Designing a minibinder for glycine cleavage system H protein

The target is the glycine cleavage system H protein of an unclassified Acidobacteriota bacterium, or possibly one domain of it.

Target sequence: MSNPSDLKYTQTHEWIRVEGTKGTVGITDFAQHELGDIVFVEAPAPGTSLSAGSPMGSVESVKAVSEVNAPLSGAVAEVNPELADHPELLNQDPYGKGWILKMTLSDPGALGGLMDAAAYEKYVAEVTH

The site spans strand residues V39, F40, E42, S58, E60, S61, A64 and V65, loop residues D37, I38 and V62, and helix residues A84, D85 and P87. It thus mixes nonpolar side chains with acidic ones.

The binder is a helical protein of 63 residues, starting from this sequence: GYELLREIERFLRAVERGEAEDPHKRLIRFFKRVRHAPVSERLRMELREILIEVHEILKARAQ

A model of the two together, with the target as the first chain:
């Protein structure tokens, strides 16, 4: 699966699309493959403060529960309302309809510490071999 | 606890008979309810096992 070039990626398999001081966050195609069929997504309420690298929510599949870490610091602006009834969107369209939350970034400059698509693809290749 | 177990067991039986309405949506909502239910971890895992069985049935039928 191709990882979009307009996103930044974490070592724990989250993606973020940054537009000014706003970010849209989800899990990567690699992550949803590793988890299997997703049955529940827990996201923090709007207004919640997020710290880069710290857990912000969780994803439950039939196989496991995994934490989702915040890619950058800021505050939750919106949670994807479709995920309450359609958590499988994370499996079906992880980079599109399967977004988890939107956030306001407290330090947009921290984006430079995240991997681009090429670095992430290399990282995934290294941890799977 | 016992009320949720009875609801989920009834749901499994309805799915087994092909009589459950909107079974995928109900399954997702049951996973959420079980995740947040004020029950012991042992009962939570038992409830999850039943829901996983429902998931396997529905997955097999979608093939």
């Amino acid at each position: 699966m191709s990882n979009p070039s307009d996103l930044k990626y974490t070592q724990t398999h989250e993606w973020i699309r940054v537009e000014g001081t706003k970010g849209t966050v989800g899990i990567t195609d690699f992550a949803q493959h590793e988890l299997g069929d997703i049955v529940f997504v827990e996201a923090p309420a709007p207004g919640t403060s997020l710290s880069a690298g710290s857990p912000m929510g969780s994803v439950e599949s039939v196989k496991a529960v995994s934490e989702v870490n915040a890619p950058l610091s800021g505050a939750v602006a919106e949670v994807n309302p479709e995920l309450a009834d359609h958590p499988e969107l994370l499996n079906q369209d992880p980079y599109g309809k399967g977004w988890i939350l939107k956030m306001t970034l407290s330090d947009p400059g921290a984006l430079g510490g995240l991997m681009d698509a090429a670095a992430y693809e290399k990282y995934v290749a290294e941890v799977t071999h | 606890g016992y009320e949720l177990l009875r609801e989920i067991e009834r749901f499994l039986r309805a799915v087994e008979r092909g009589e459950a309405e909107d079974p995928h949506k109900r399954l997702i909502r049951f996973f959420k309810r079980v995740r947040h239910a004020p029950v012991s971890e042992r009962l939570r895992m038992e409830l999850r096992e039943i829901l996983i069985e429902v998931h396997e049935i529905l997955k097999a039928r979608a093939q």

Its second helix faces the target with K25, I28, R29, F31, K32, R35 and H36, and its third with R48, H55 and K59. Each trial makes one or more swaps in the parent, the best design so far, and is compared with it. All structures are predictions, and the verdict on whether binding rises, falls or holds also comes from computation, not measurement.

Trial 1 is R29K/K59N. In the parent, R29 forms a salt bridge with target D85, and K59 forms one with target D37. Computed binding goes down. The variant cannot be placed reliably on the target, so its contacts are unknown. Lysine keeps the charge at 29 with less reach, while asparagine removes the charge at 59, and either could weaken the attraction to this acidic surface.

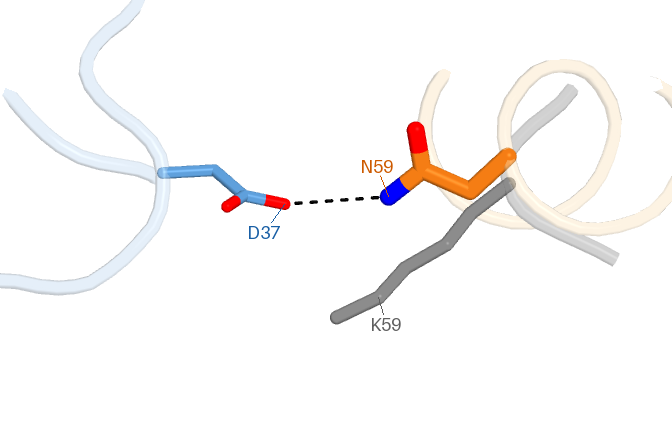
The K59N swap beside target D37, with the old side chain in gray, the new one in orange and target residues in blue. Throughout, dashed lines are the polar contacts of just the one model drawn; the discussion ignores those that don't recur across predictions.

Trial 2 is R29H/F31W/R48H/H55Q. R29 pairs with target D85, and F31 rests on target V39. R48 makes a salt bridge with target E60 and a hydrogen bond to the backbone of S61, while H55 hydrogen-bonds to target D37 and lies against V62. Predicted affinity is far lower, and no dependable pose emerges. Histidine is shorter than arginine and mostly neutral, so lost salt bridges are plausible, but the four swaps cannot be judged separately.

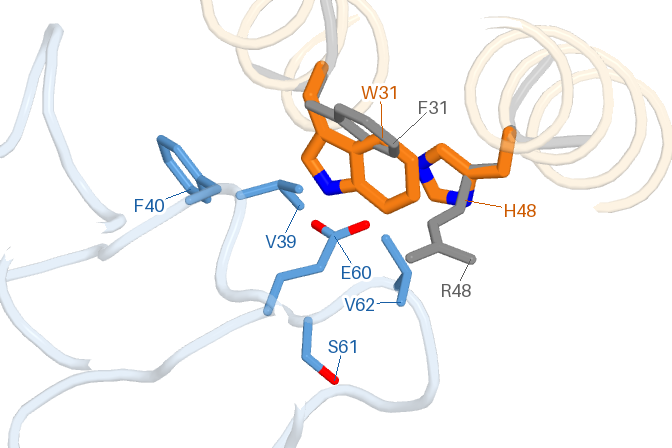
F31W and R48H with target V39, F40, E60, S61 and V62, the variant overlaid on the parent's pose.

Trial 3 is H24R. H24, on the second helix, only grazes target E88. Computed binding falls, and the binder's position becomes uncertain. An added positive charge might seem to suit an acidic neighbor, and the contacts do not explain why it fails to help here.

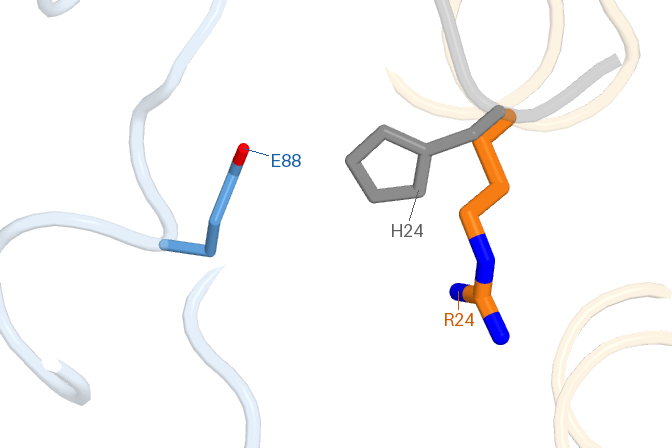
H24R beside target E88.

Trial 4 is E56Y. E56 sits on the third helix and has no steady contact with the target. Predicted affinity is higher, and this variant becomes the parent. Y56 just brushes target V62. So light a touch may matter less than the removal of a negative charge from a binder facing an acidic site.

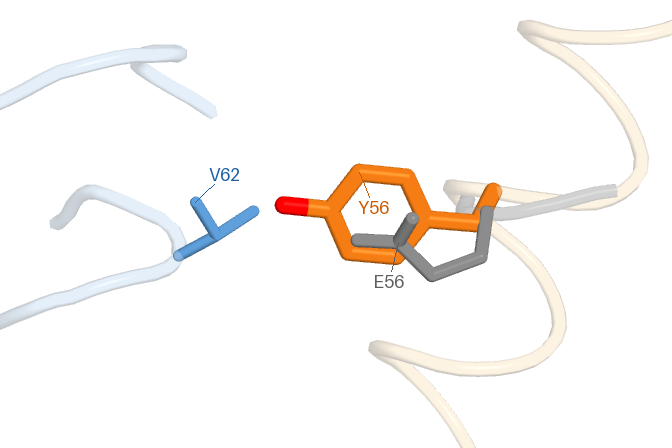
E56Y beside target V62.

Trial 5 is F31H/H36R. F31 lies on target V39, and in this parent H36 hydrogen-bonds to target E42. Computed binding drops sharply, with no trustworthy pose to inspect. Histidine keeps a ring at 31, but a polar one that probably suits valine less well. The arginine at 36 may share the blame.

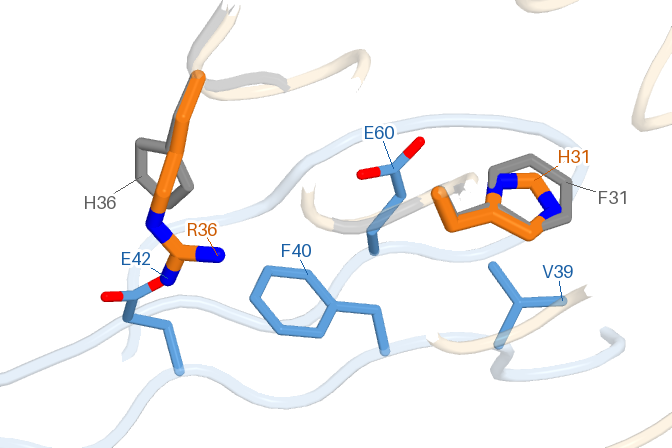
F31H and H36R with target V39, F40, E42 and E60, the variant overlaid on the parent's pose.

Trial 6 is I52G/H55L, both on the third helix. I52 lightly touches target V62, and H55 contacts both V62 and D37, hydrogen-bonding to the latter. Predicted affinity is much lower, and the docking is unresolved. Glycine removes a side chain and tends to loosen a helix, while leucine cannot hydrogen-bond to aspartate. Either could be responsible.

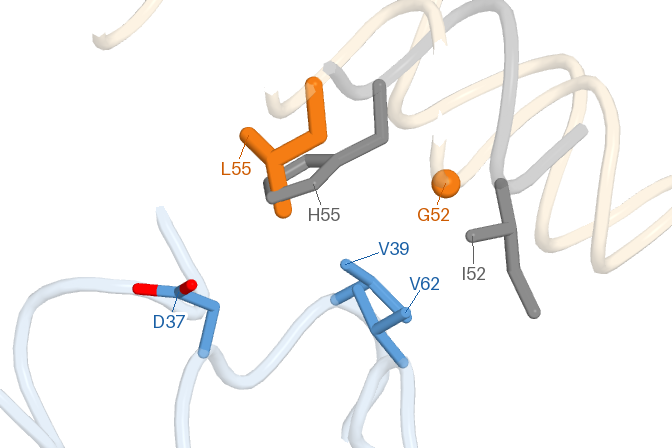
H55L and I52G with target D37, V39 and V62.

Trial 7 is K25R/I28E/H36N/R48F. K25 lies against target D85, and I28 against D85 and P87. H36 bonds to target E42, and R48 to E60 and the S61 backbone. Computed binding goes down steeply, and the model settles on no clear pose. Likely liabilities are a new negative charge near D85 and the loss of the positive one at E60, though neither is tested alone.

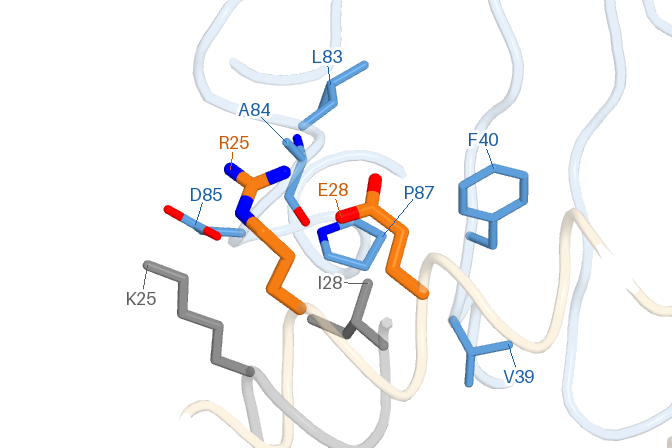
I28E and K25R with target V39, F40, L83, A84, D85 and P87.

Trial 8 is R35I/R48Y. R35 lies across target F40 and V65, and R48 holds target E60 and the S61 backbone. Predicted affinity is far lower. Here the new contacts can be read: I35 touches F40 and E60, and Y48 hydrogen-bonds to E60. The salt bridge, the backbone bond and the V65 contact are gone. Neutral side chains seem to be poor substitutes for this arginine pair, even when they still reach the target.

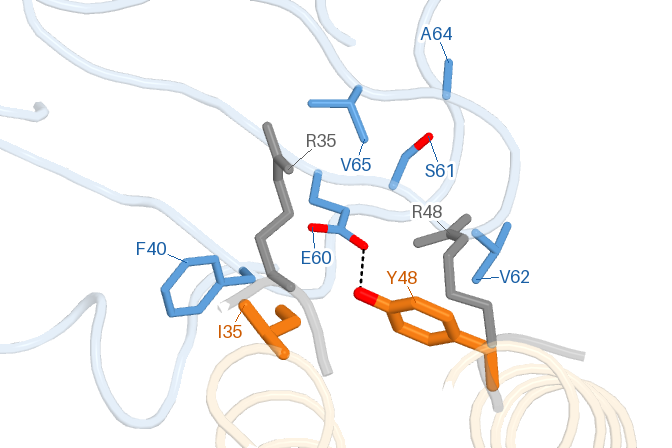
R35I and R48Y with target F40, E60, S61, V62, A64 and V65.

Trial 9 is I52L. I52 makes only a glancing contact with target V62. Computed binding falls a long way, and the pose is no longer reliable. The contacts do not account for so large an effect. Leucine differs from isoleucine only in its branching, so exact shape may matter here, either against V62 or within the binder.

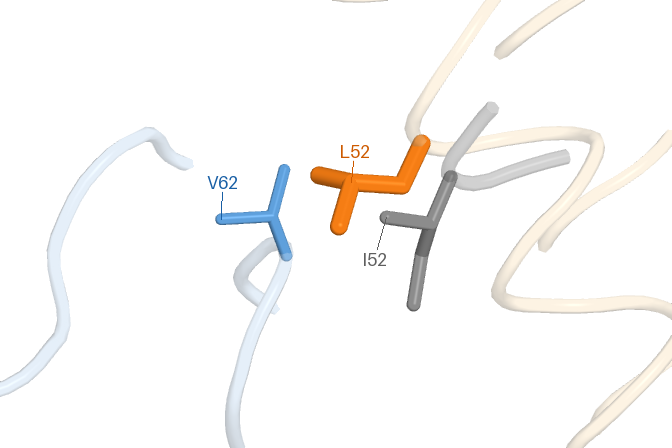
I52L beside target V62.

Trial 10 is R29A/F31M. R29 has its salt bridge with target D85, and F31 sits on target V39. Predicted affinity is much lower, with no convincing placement. Alanine cannot make the salt bridge, and methionine replaces a rigid ring with a flexible chain. This trial cannot tell the two costs apart.

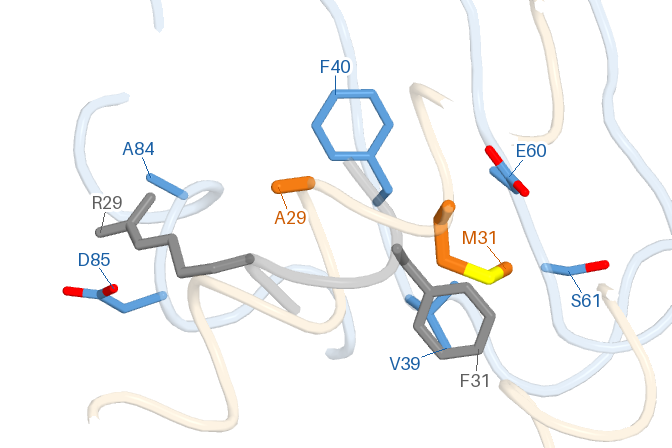
F31M and R29A with target V39, F40, E60, S61, A84 and D85.

Trial 11 is H24R/I28A. H24 has no steady target contact in this parent, and I28 presses on target D85 and P87. Computed binding goes up, and both swaps join E56Y in the parent. R24 finds no steady partner, while A28 keeps the contacts of the larger isoleucine. Elsewhere, binder R35 gains a salt bridge with target E60, and R48 now lies against E60 too. The small side chain may let the helix sit closer. Since H24R alone lowered computed binding in an earlier parent, I28A is the likelier contributor, but it is not isolated.

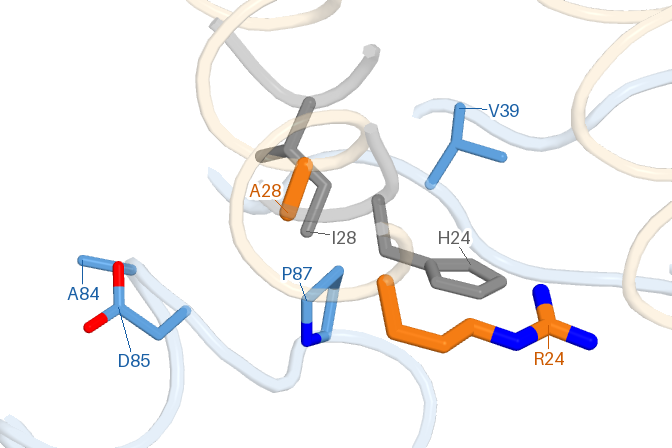
I28A and H24R with target V39, A84, D85 and P87.

Trial 12 is F31M. F31 still rests on target V39. Predicted affinity is far lower, and the variant has no well-defined pose. Because this swap stands alone, it shows that being nonpolar is not enough at 31. The flat, rigid phenyl ring probably supplies a fit that methionine lacks, a reading that also agrees with the trials containing histidine or tryptophan here.

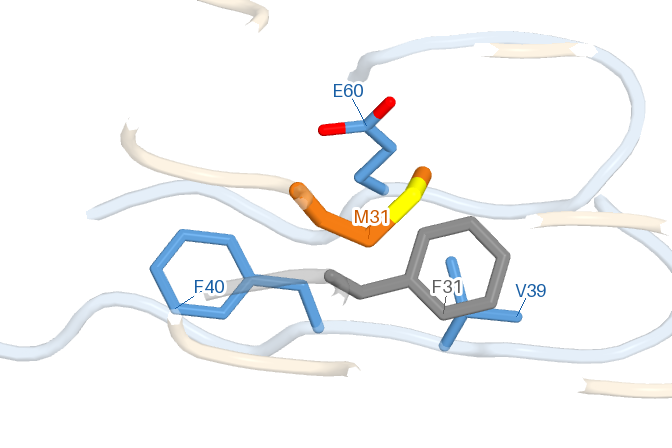
F31M with target V39, F40 and E60.

Trial 13 is K25R/H55W. K25 lies against target D85 and forms a salt bridge with it. H55 touches target D37 and V62 and hydrogen-bonds to D37. Computed binding goes down. R25 preserves the lysine's contacts, and W55 touches the same residues as histidine but loses the hydrogen bond. The larger ring may give up that bond without gaining a new partner, although a cost from R25 cannot be excluded.

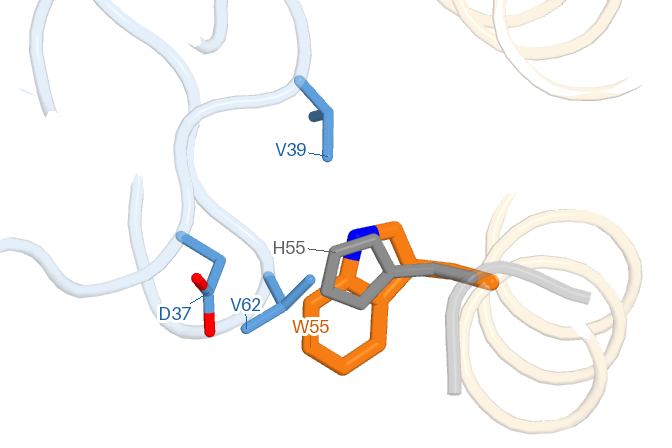
H55W with target D37, V39 and V62.

Trial 14 is E21P/L27K/L47M/H55W. E21 in a loop, L27 on the second helix and L47 on the third all lack steady target contacts. H55 meets target D37 and V62 as before. Predicted affinity is far higher, and all four swaps are carried forward.

K27 hydrogen-bonds to the backbone of target V39, and W55 now reaches V39 as well as D37 and V62, while P21 and M47 make no steady contact. The second helix also settles differently. Binder R24 meets target D85, and A28 trades target P87 for F40 and A84. Binder R29 loses its salt bridge with D85, and R35 leaves F40. K27 and W55 may work together around V39, which would explain why tryptophan fares differently than in trial 13. Proline could also stiffen the loop, and it removes another negative charge. No single swap can take the credit.

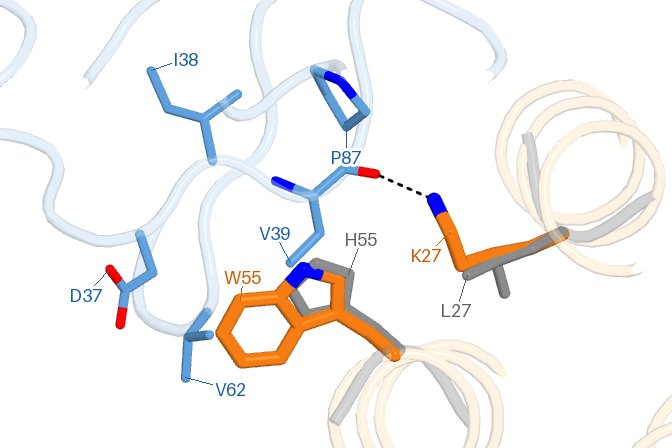
H55W and L27K with target D37, I38, V39, V62 and P87, the old binder overlaid on the new pose.

Trial 15 is R24E/A28G/F31M/H36M. R24 touches target D85, A28 touches F40 and A84, F31 covers V39 and F40, and H36 hydrogen-bonds to E42. Computed binding plunges, and no credible pose is found. F31M was already costly alone. A negative charge near D85, a glycine in the helix and a lost hydrogen bond could each add to the damage.

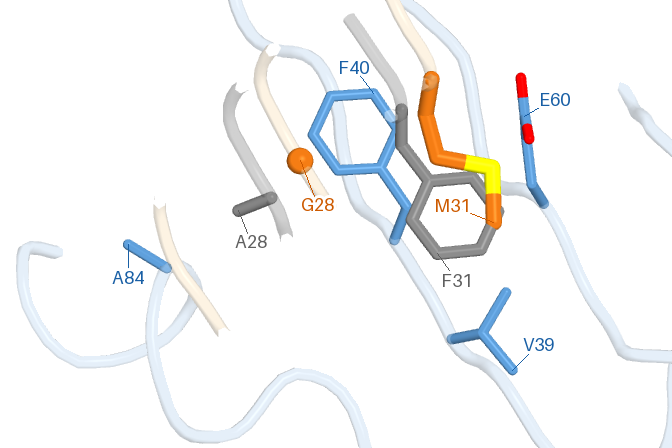
F31M and A28G with target V39, F40, E60 and A84.

Trial 16 is R24K/A28P/R35H/W55H. R24 contacts target D85, A28 sits against F40 and A84, R35 rests on V65, and W55 spans D37, V39 and V62. Predicted affinity is much lower, and the placement is uncertain. Proline is likely to distort the second helix, and histidine offers less surface than tryptophan, but the effects are mixed with those of the other swaps.

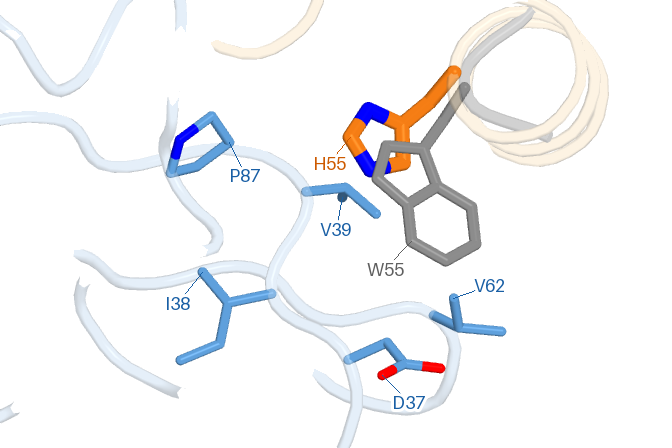
W55H with target D37, I38, V39, V62 and P87, the variant overlaid on the parent's pose.

Trial 17 is W55K. W55 lies across target D37, V39 and V62. Computed binding goes down heavily, leaving no reliable pose. Lysine could in principle pair with D37, but its thin chain cannot cover the valines as a ring does. In this parent, broad packing at 55 appears to matter more than charge.

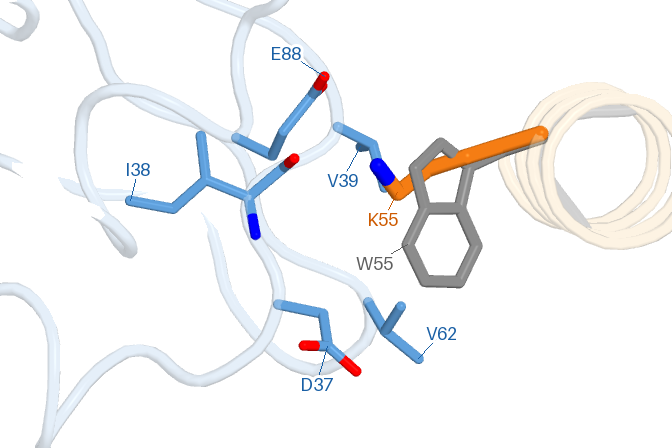
W55K with target D37, I38, V39, V62 and E88.

The best design overall is the one from trial 14, which differs from the start by E21P/H24R/L27K/I28A/L47M/H55W/E56Y. Its predicted affinity is far higher than that of the starting design, and its interface is modelled with confidence.

Final sequence: GYELLREIERFLRAVERGEAPDPRKRKARFFKRVRHAPVSERLRMEMREILIEVWYILKARAQ

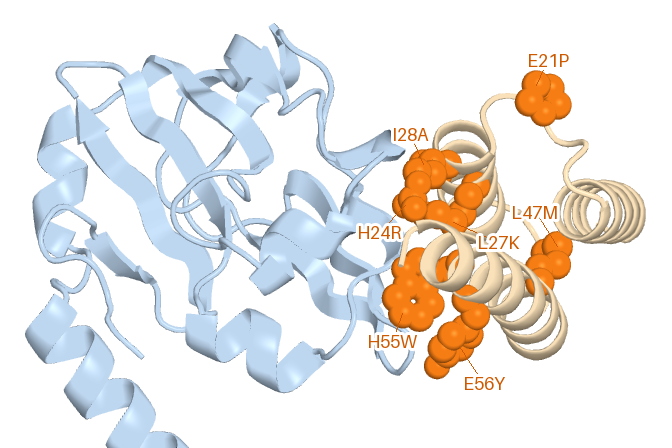
The whole final complex, with the target in pale blue, the binder in pale orange and the side chains that differ from the start as orange spheres.

The predictions favor a binder that covers the target's nonpolar residues with well-fitting side chains. The clearest cases are phenylalanine at binder position 31 against target V39 and F40, isoleucine at 52 against V62, and tryptophan at 55 across D37, V39 and V62. The tryptophan is favored only alongside the swaps that came with it, including K27, which bonds to the V39 backbone. A small alanine at 28 fits against target F40 and A84.

Around this center, the predictions favor basic and hydrogen-bonding side chains, though most evidence comes from combined swaps. Binder R48 holds target E60 and the backbone of S61 and V62. Binder R24 and K25 meet D85, K32 and H36 meet E42, and R35 covers V65. Tyrosine is preferred to glutamate at 56. Binder D22 remains close to the like charge of target D85, a possible weakness that no trial tests.

The predictions disfavor methionine at 31, leucine at 52 and lysine at 55. Less directly, they argue against removing the arginines at 35 and 48, adding acidic residues near target D85, and placing glycine or proline within the contacting helices. Positive charge helps only where it fits, and does not appear to replace close packing.